Changing a nanobody's grip on the Pseudomonas VR protein, one trial at a time

The target is VR protein from Pseudomonas, and the binder is a nanobody. Residues are numbered straight along each chain as shown, not by an antibody scheme.

Target sequence: MLFMDECVELLSAIDARTWFESLVFSARKLGYSKVLYALKPNKEAQNNAAEIMSNFPDDWRRRYDNENYSIIDPTVFHSFSSSLPIPWEDKLYKTQKEKEFAEEARWAGLSHGMTLPIHGPQGQVGMLSLSCDPMSEPEYQKTLKNSLGAATLLRDYAVTSSFNHFQQGSGYTAPHLTPRELEILHWAWAEKTTWEIGKILSLSEPTVEFHFKNIRRKLKVTSRRLAVARAIQLDLISP

Starting nanobody, the first baseline: QVQLQESGGGLVQPGGSLRLSCAASGTIVGRNDMGWYRQAPGKERELVASITSSGRRYYAESVEGRFTISRDNVKNTLYLQMNSLKPEDTAMYYCRDENSSSWGQGTQVTVSS

The structures are computer models, and every change in binding was likewise predicted, not measured.

The first trial is Ser54Tyr/Arg96Ser. Once both substitutions are made, the binder is predicted to grip the target much more loosely than the baseline does, so the baseline stays. Ser54 sits in CDR2 and hydrogen-bonds to the target's Glu21. Arg96 is in CDR3 and forms a salt bridge with the target's Asp133. The variant's modelled placement on the target is too uncertain to read new contacts from. A likely reason for the drop is that serine at 96 has no charge to offer Asp133, though the bulky tyrosine at 54 could be just as much to blame.

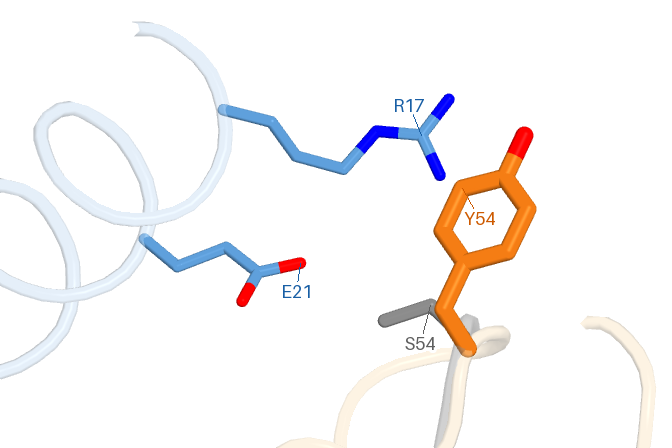
Ser54Tyr laid onto the earlier design's pose, with the old side chain in gray, the new one in orange and the target's Arg17 and Glu21 in blue. These views use one predicted model apiece and draw its polar contacts as dashes; only those that persist from model to model count as bonds in the text.

Next comes Tyr59Asp/Asn99Ala. This variant is thought to leave the binder about as able to bind the target as before, and the baseline is kept. Tyr59, at the end of CDR2, only grazes the target's Phe25, and Asp59 does the same. Asn99 in CDR3 has an equally light touch on the target's Lys34, and so does Ala99. Both residues probably sit too far out at the edge for these swaps to matter much.

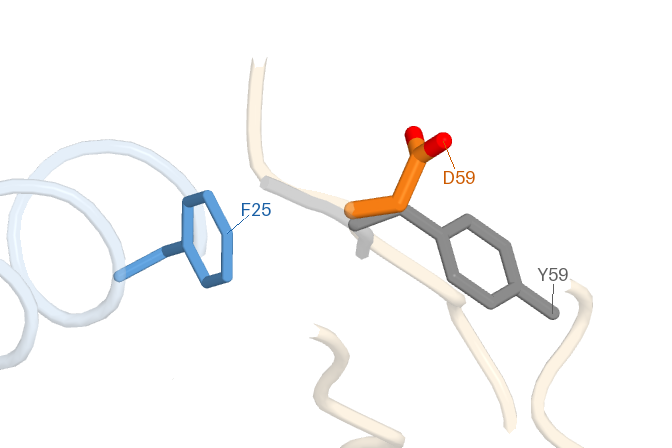
Tyr59Asp, shown with the target's Phe25.

The third trial is Ser54Asp/Asn99Ser. Predicted binding after this pair is much weaker, and the baseline doesn't move. Ser54 starts with its hydrogen bond to Glu21, and Asn99 with its slight contact to Lys34. The model doesn't settle on a trustworthy position for the variant, so what replaces those contacts is unknown. My inference is that aspartate at 54 puts a negative charge near the negative Glu21, where serine was neutral. Asn99Ser can't be ruled out as a contributor.

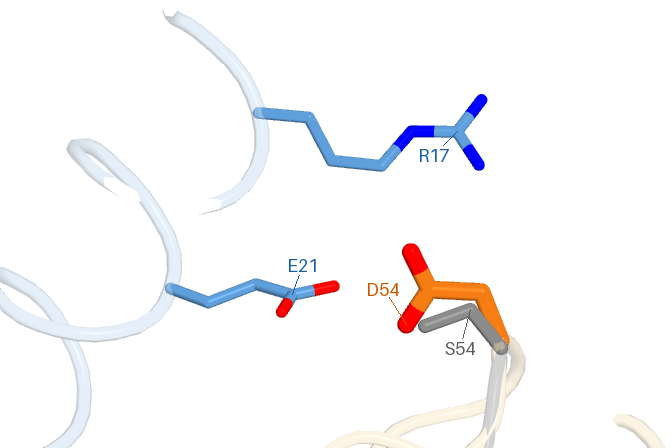
Ser54Asp laid onto the earlier design's pose, with the target's Arg17 and Glu21.

Now Arg96Gln/Glu98Ile, both in CDR3. In the event of this pair, affinity for the target will probably fall sharply, so the baseline holds. Arg96 has its salt bridge with Asp133. Glu98 does several jobs: its side chain packs against the target's Arg28 and forms a salt bridge with it, while its backbone hydrogen-bonds to Lys34. The variant can't be placed reliably. Since glutamine and isoleucine are both uncharged, neither can form the salt bridge its predecessor made, which probably explains the loss. How the damage divides between them is unclear.

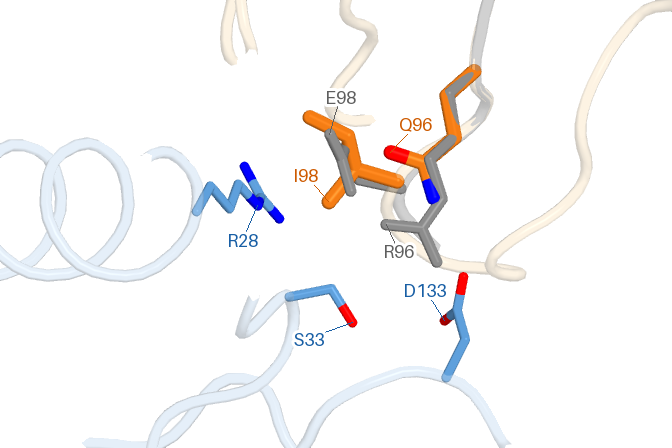
Arg96Gln and Glu98Ile laid onto the earlier design's pose, with the target's Arg28, Ser33 and Asp133.

Thr52Phe/Ser54Ala puts two substitutions into CDR2. Judged against the baseline, this variant's predicted hold on the target is far firmer, and it becomes the new baseline. Thr52 hydrogen-bonds to Glu21 and packs against it. Phe52 gives up that hydrogen bond but lies against Glu21, Val24 and Phe25. Ala54 loses the serine's hydrogen bond to Glu21 and makes only faint contact with Arg17 and Glu21. Nearby, the side chain of the binder's Tyr58 gains a hydrogen bond to the backbone of the target's Thr18. The gain probably comes from the large aromatic ring covering greasy Val24 and Phe25, although the two substitutions weren't separated.

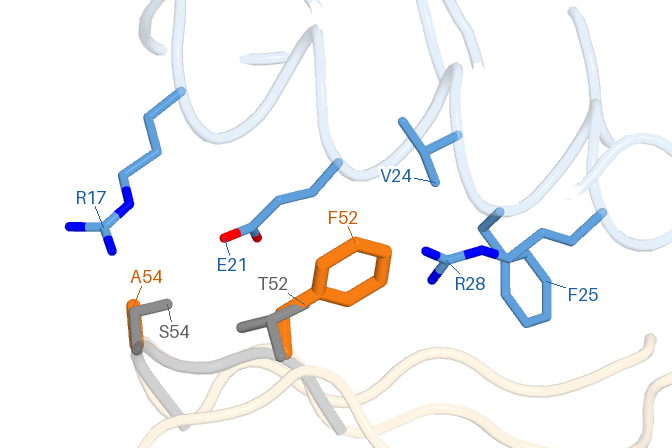
Thr52Phe and Ser54Ala, with the target's Arg17, Glu21, Val24, Phe25 and Arg28.

The next trial, Arg56Thr/Tyr58Lys, is also in CDR2. Once it is made, the binder is predicted to grip the target more tightly than the baseline does, so this pair is carried forward too. Arg56 has a salt bridge with Glu21 and contacts Thr18, but it also lies close to the target's Arg17, which has the same charge. Thr56 hydrogen-bonds to both Arg17 and Glu21 and packs on Glu21. Lys58 keeps the tyrosine's packing on Glu21, Ser22 and Phe25, trading its hydrogen bonds to Glu21 and the Thr18 backbone for one to Ser22. Ala54 now packs on Arg17, and the binder's Glu61 is no longer near the like-charged Asp5. Relief from the clash of charges at Arg17 may help, but the credit belongs to the pair.

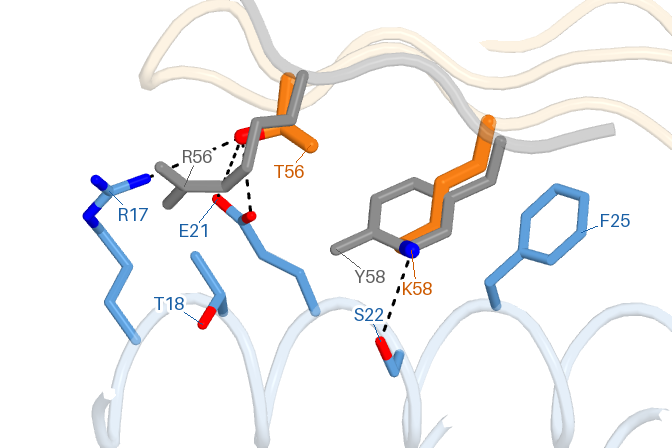
Arg56Thr and Tyr58Lys, with the target's Arg17, Thr18, Glu21, Ser22 and Phe25.

Ala54Ser/Thr56Arg follows. The variant is thought to leave this binder about as able to bind the target as the baseline, which therefore stays. Ser54 still packs on Arg17 and adds a hydrogen bond to Glu21. Arg56 recovers its salt bridge with Glu21 and hydrogen-bonds to Ser22 and the Thr18 backbone, but the hydrogen bond to Arg17 goes. Lys58 also loses its packing on Glu21 and its hydrogen bond to Ser22. Gains and losses seem to cancel out.

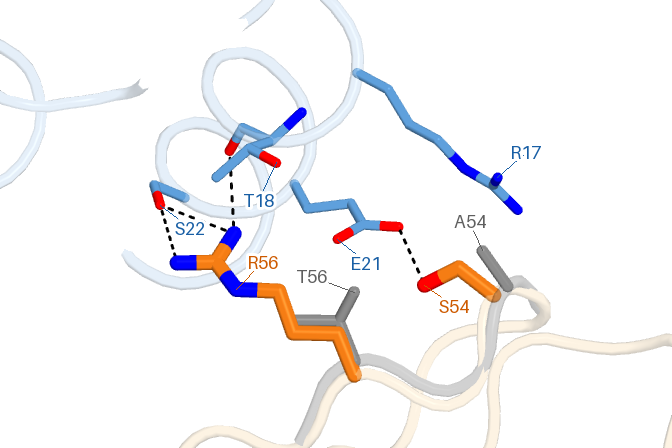
Ala54Ser and Thr56Arg, with the target's Arg17, Thr18, Glu21 and Ser22.

Thr56Arg comes up again, this time as Thr56Arg/Lys58Leu. Predicted binding after it is about the same, and the baseline is unchanged. Arg56 makes the salt bridge with Glu21, packs on Thr18 and Glu21, and hydrogen-bonds to Ser22 and the Thr18 backbone. Leu58 keeps only the packing on Phe25, since its side chain can't hydrogen-bond to Ser22 as lysine does. The new contacts at 56 may be making up for those lost at 58.

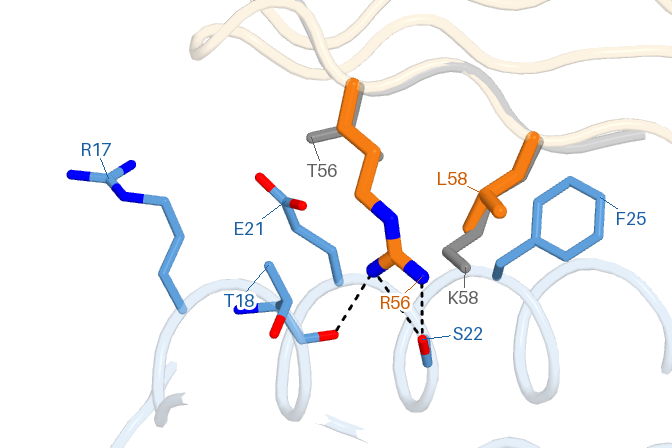
Thr56Arg and Lys58Leu, with the target's Arg17, Thr18, Glu21, Ser22 and Phe25.

Phe52Thr/Ala54Ser is the next pair. In the event of this change, affinity for the target will probably drop a great deal, and the baseline remains. Phe52 has been packing on Glu21, Val24 and Phe25, and Ala54 on Arg17. No dependable model of the variant's contacts comes out. Threonine is much smaller than phenylalanine and has no ring, so losing cover over Val24 and Phe25 is the likelier cause. Ala54Ser was tolerated alongside Thr56Arg, which also points toward position 52 without proving it.

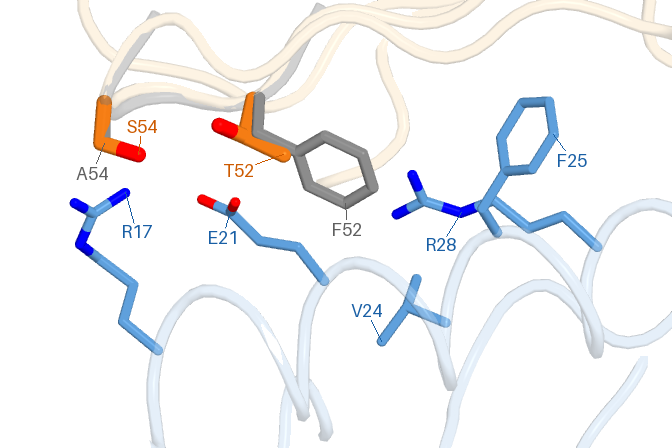
Phe52Thr and Ala54Ser laid onto the earlier design's pose, with the target's Arg17, Glu21, Val24, Phe25 and Arg28.

Thr56Asn/Tyr59Phe looks mild on paper. Judged against the baseline, its predicted hold on the target is far looser, so it isn't kept. Asn56 retains a hydrogen bond to Glu21 but loses the one to Arg17 and the packing on Glu21. Lys58 stops packing on Glu21 as well. Phe59 grazes Phe25 just as Tyr59 did. Those losses point the right way, but they don't fully explain so large a drop, and the trial can't say which substitution matters more.

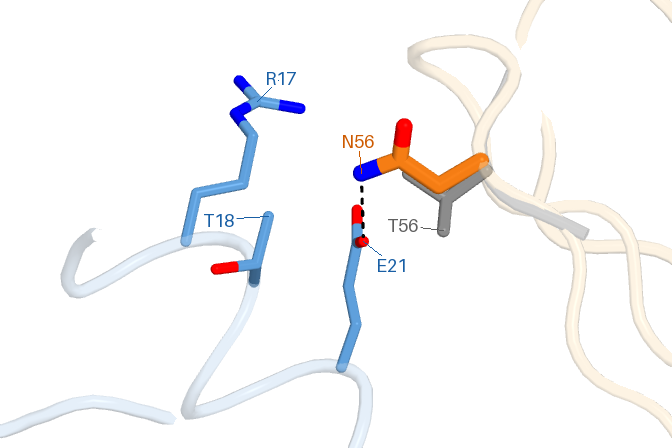
Thr56Asn, with the target's Arg17, Thr18 and Glu21.

Phe52Ser/Lys58Met returns to two CDR2 positions. Once it is made, the binder is expected to grip the target far more loosely than the baseline does, and the baseline stands. Phe52 covers Glu21, Val24 and Phe25, while Lys58 packs on Glu21, Ser22 and Phe25 and hydrogen-bonds to Ser22. The variant's pose is too doubtful to show what takes their place. Serine is small and polar, so it can't replace the phenylalanine ring, which is probably the main problem. Lys58Met may add to it.

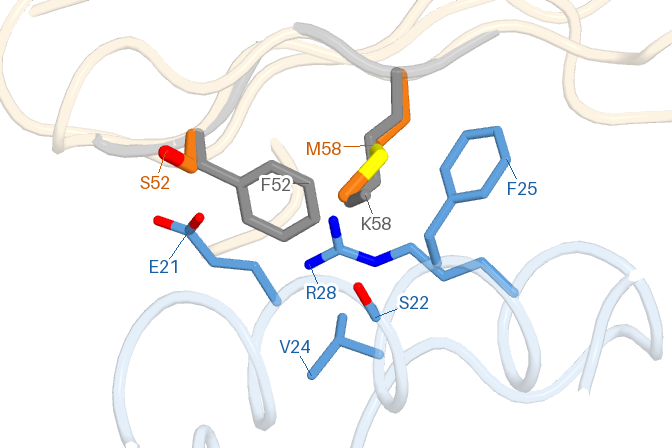
Phe52Ser and Lys58Met laid onto the earlier design's pose, with the target's Glu21, Ser22, Val24, Phe25 and Arg28.

Phe52Trp/Glu98Met pairs a CDR2 substitution with one in CDR3. The variant is thought to leave this binder much less able to bind the target, so the baseline is kept. Phe52 has the same packing as before, and Glu98 still has its salt bridge and packing with Arg28 plus its backbone hydrogen bond to Lys34. Again, the modelled pose can't be relied on. Methionine has no charge to pair with Arg28, a plausible reason for the loss. Tryptophan is also larger than phenylalanine and may not fit, but this pair can't tell us.

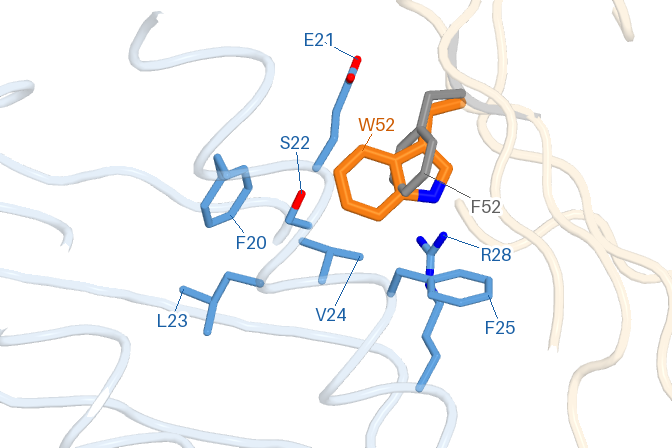
Phe52Trp laid onto the earlier design's pose, with the target's Phe20, Glu21, Ser22, Leu23, Val24, Phe25 and Arg28.

Asp33Glu/Arg96Ser joins CDR1 and CDR3. Predicted binding after this pair is much weaker, and the baseline stays put. Asp33 forms a salt bridge with Arg28. Arg96 pairs with Asp133 and, in this baseline, also hydrogen-bonds to the target's Ser33. The variant's new contacts can't be read with any confidence. Glutamate keeps the negative charge at 33 but is longer, whereas serine removes the positive charge at 96, so the second change is the easier one to suspect.

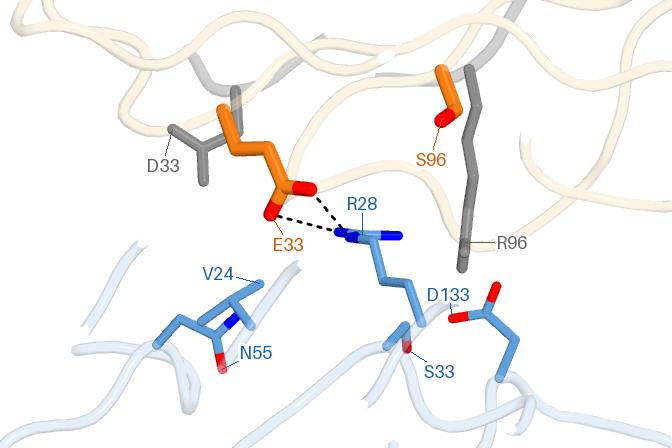
Asp33Glu and Arg96Ser, with the target's Val24, Arg28, Ser33, Asn55 and Asp133.

Then there is Ala54Ser/Arg96Lys. In the event of this pair, affinity for the target will probably increase, and the variant becomes the baseline. Ser54 keeps the packing on Arg17 and adds hydrogen bonds to Arg17 and Glu21. Lys96 keeps the salt bridge with Asp133 but gives up the hydrogen bond to Ser33. Elsewhere, Asp33 now packs on Arg28 and Ser101 on Asp133. Serine's small polar side chain probably helps here, with lysine preserving the needed charge, but the two weren't tested apart.

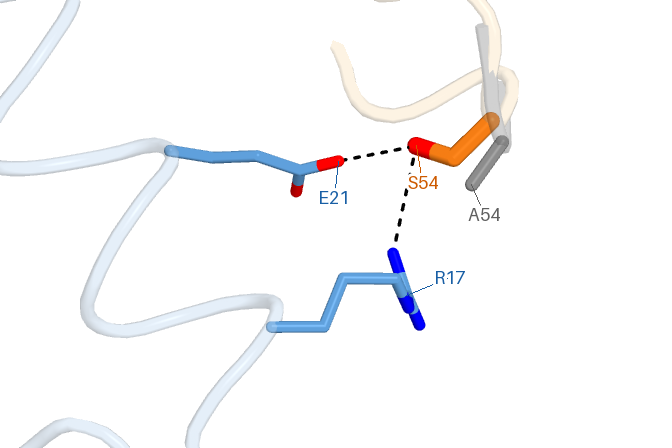
Ala54Ser, with the target's Arg17 and Glu21.

That last variant is the best design overall, and it is predicted to bind far better than the starting nanobody. It differs from the start by Thr52Phe, Arg56Thr, Tyr58Lys and Arg96Lys, with position 54 back to serine.

Final nanobody: QVQLQESGGGLVQPGGSLRLSCAASGTIVGRNDMGWYRQAPGKERELVASIFSSGTRKYAESVEGRFTISRDNVKNTLYLQMNSLKPEDTAMYYCKDENSSSWGQGTQVTVSS

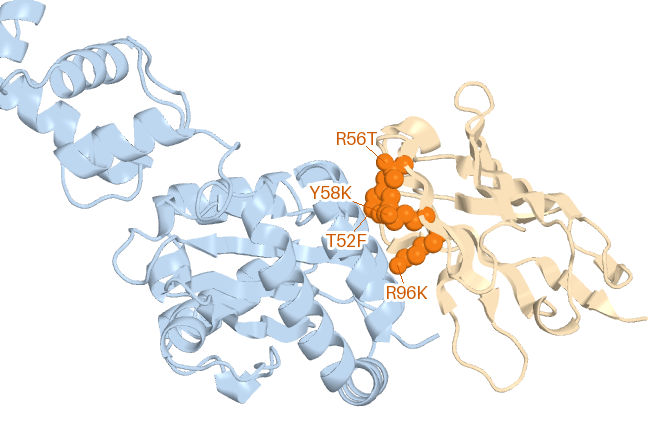
The whole final complex, with the target in pale blue, the binder in pale orange and the side chains that differ from the start as orange spheres.

So what does this target want from a binder? The predictions favor a phenylalanine at 52, lying over Val24, Phe25 and Glu21. Threonine, serine and tryptophan all came out far worse there, though always alongside another substitution.

At 54, keep it small. Serine can reach Arg17 and Glu21, and alanine is workable, while the variants with tyrosine or aspartate did badly. At 56, threonine serves both Arg17 and Glu21. Arginine came out about even in two pairings, and asparagine is a risk. Position 58 is more forgiving: lysine suits Glu21, Ser22 and Phe25, and leucine held up when Arg56 came with it.

In CDR3, the predictions favor a positive charge at 96 for Asp133 and a negative one at 98 for Arg28. Every variant that dropped either charge fell sharply, again always in pairs. Aspartate at 33 also pairs with Arg28, and swapping it for glutamate has no support so far. Glu44 (salt bridge with the target's Lys142), Leu47 (packed on Phe25, Arg28 and Lys29) and Ser50 (packed on Phe25) also contribute, but were never varied, so leaving them alone is the cautious choice. Above all, avoid shrinking the side chain at 52 or stripping the charges from 96 and 98.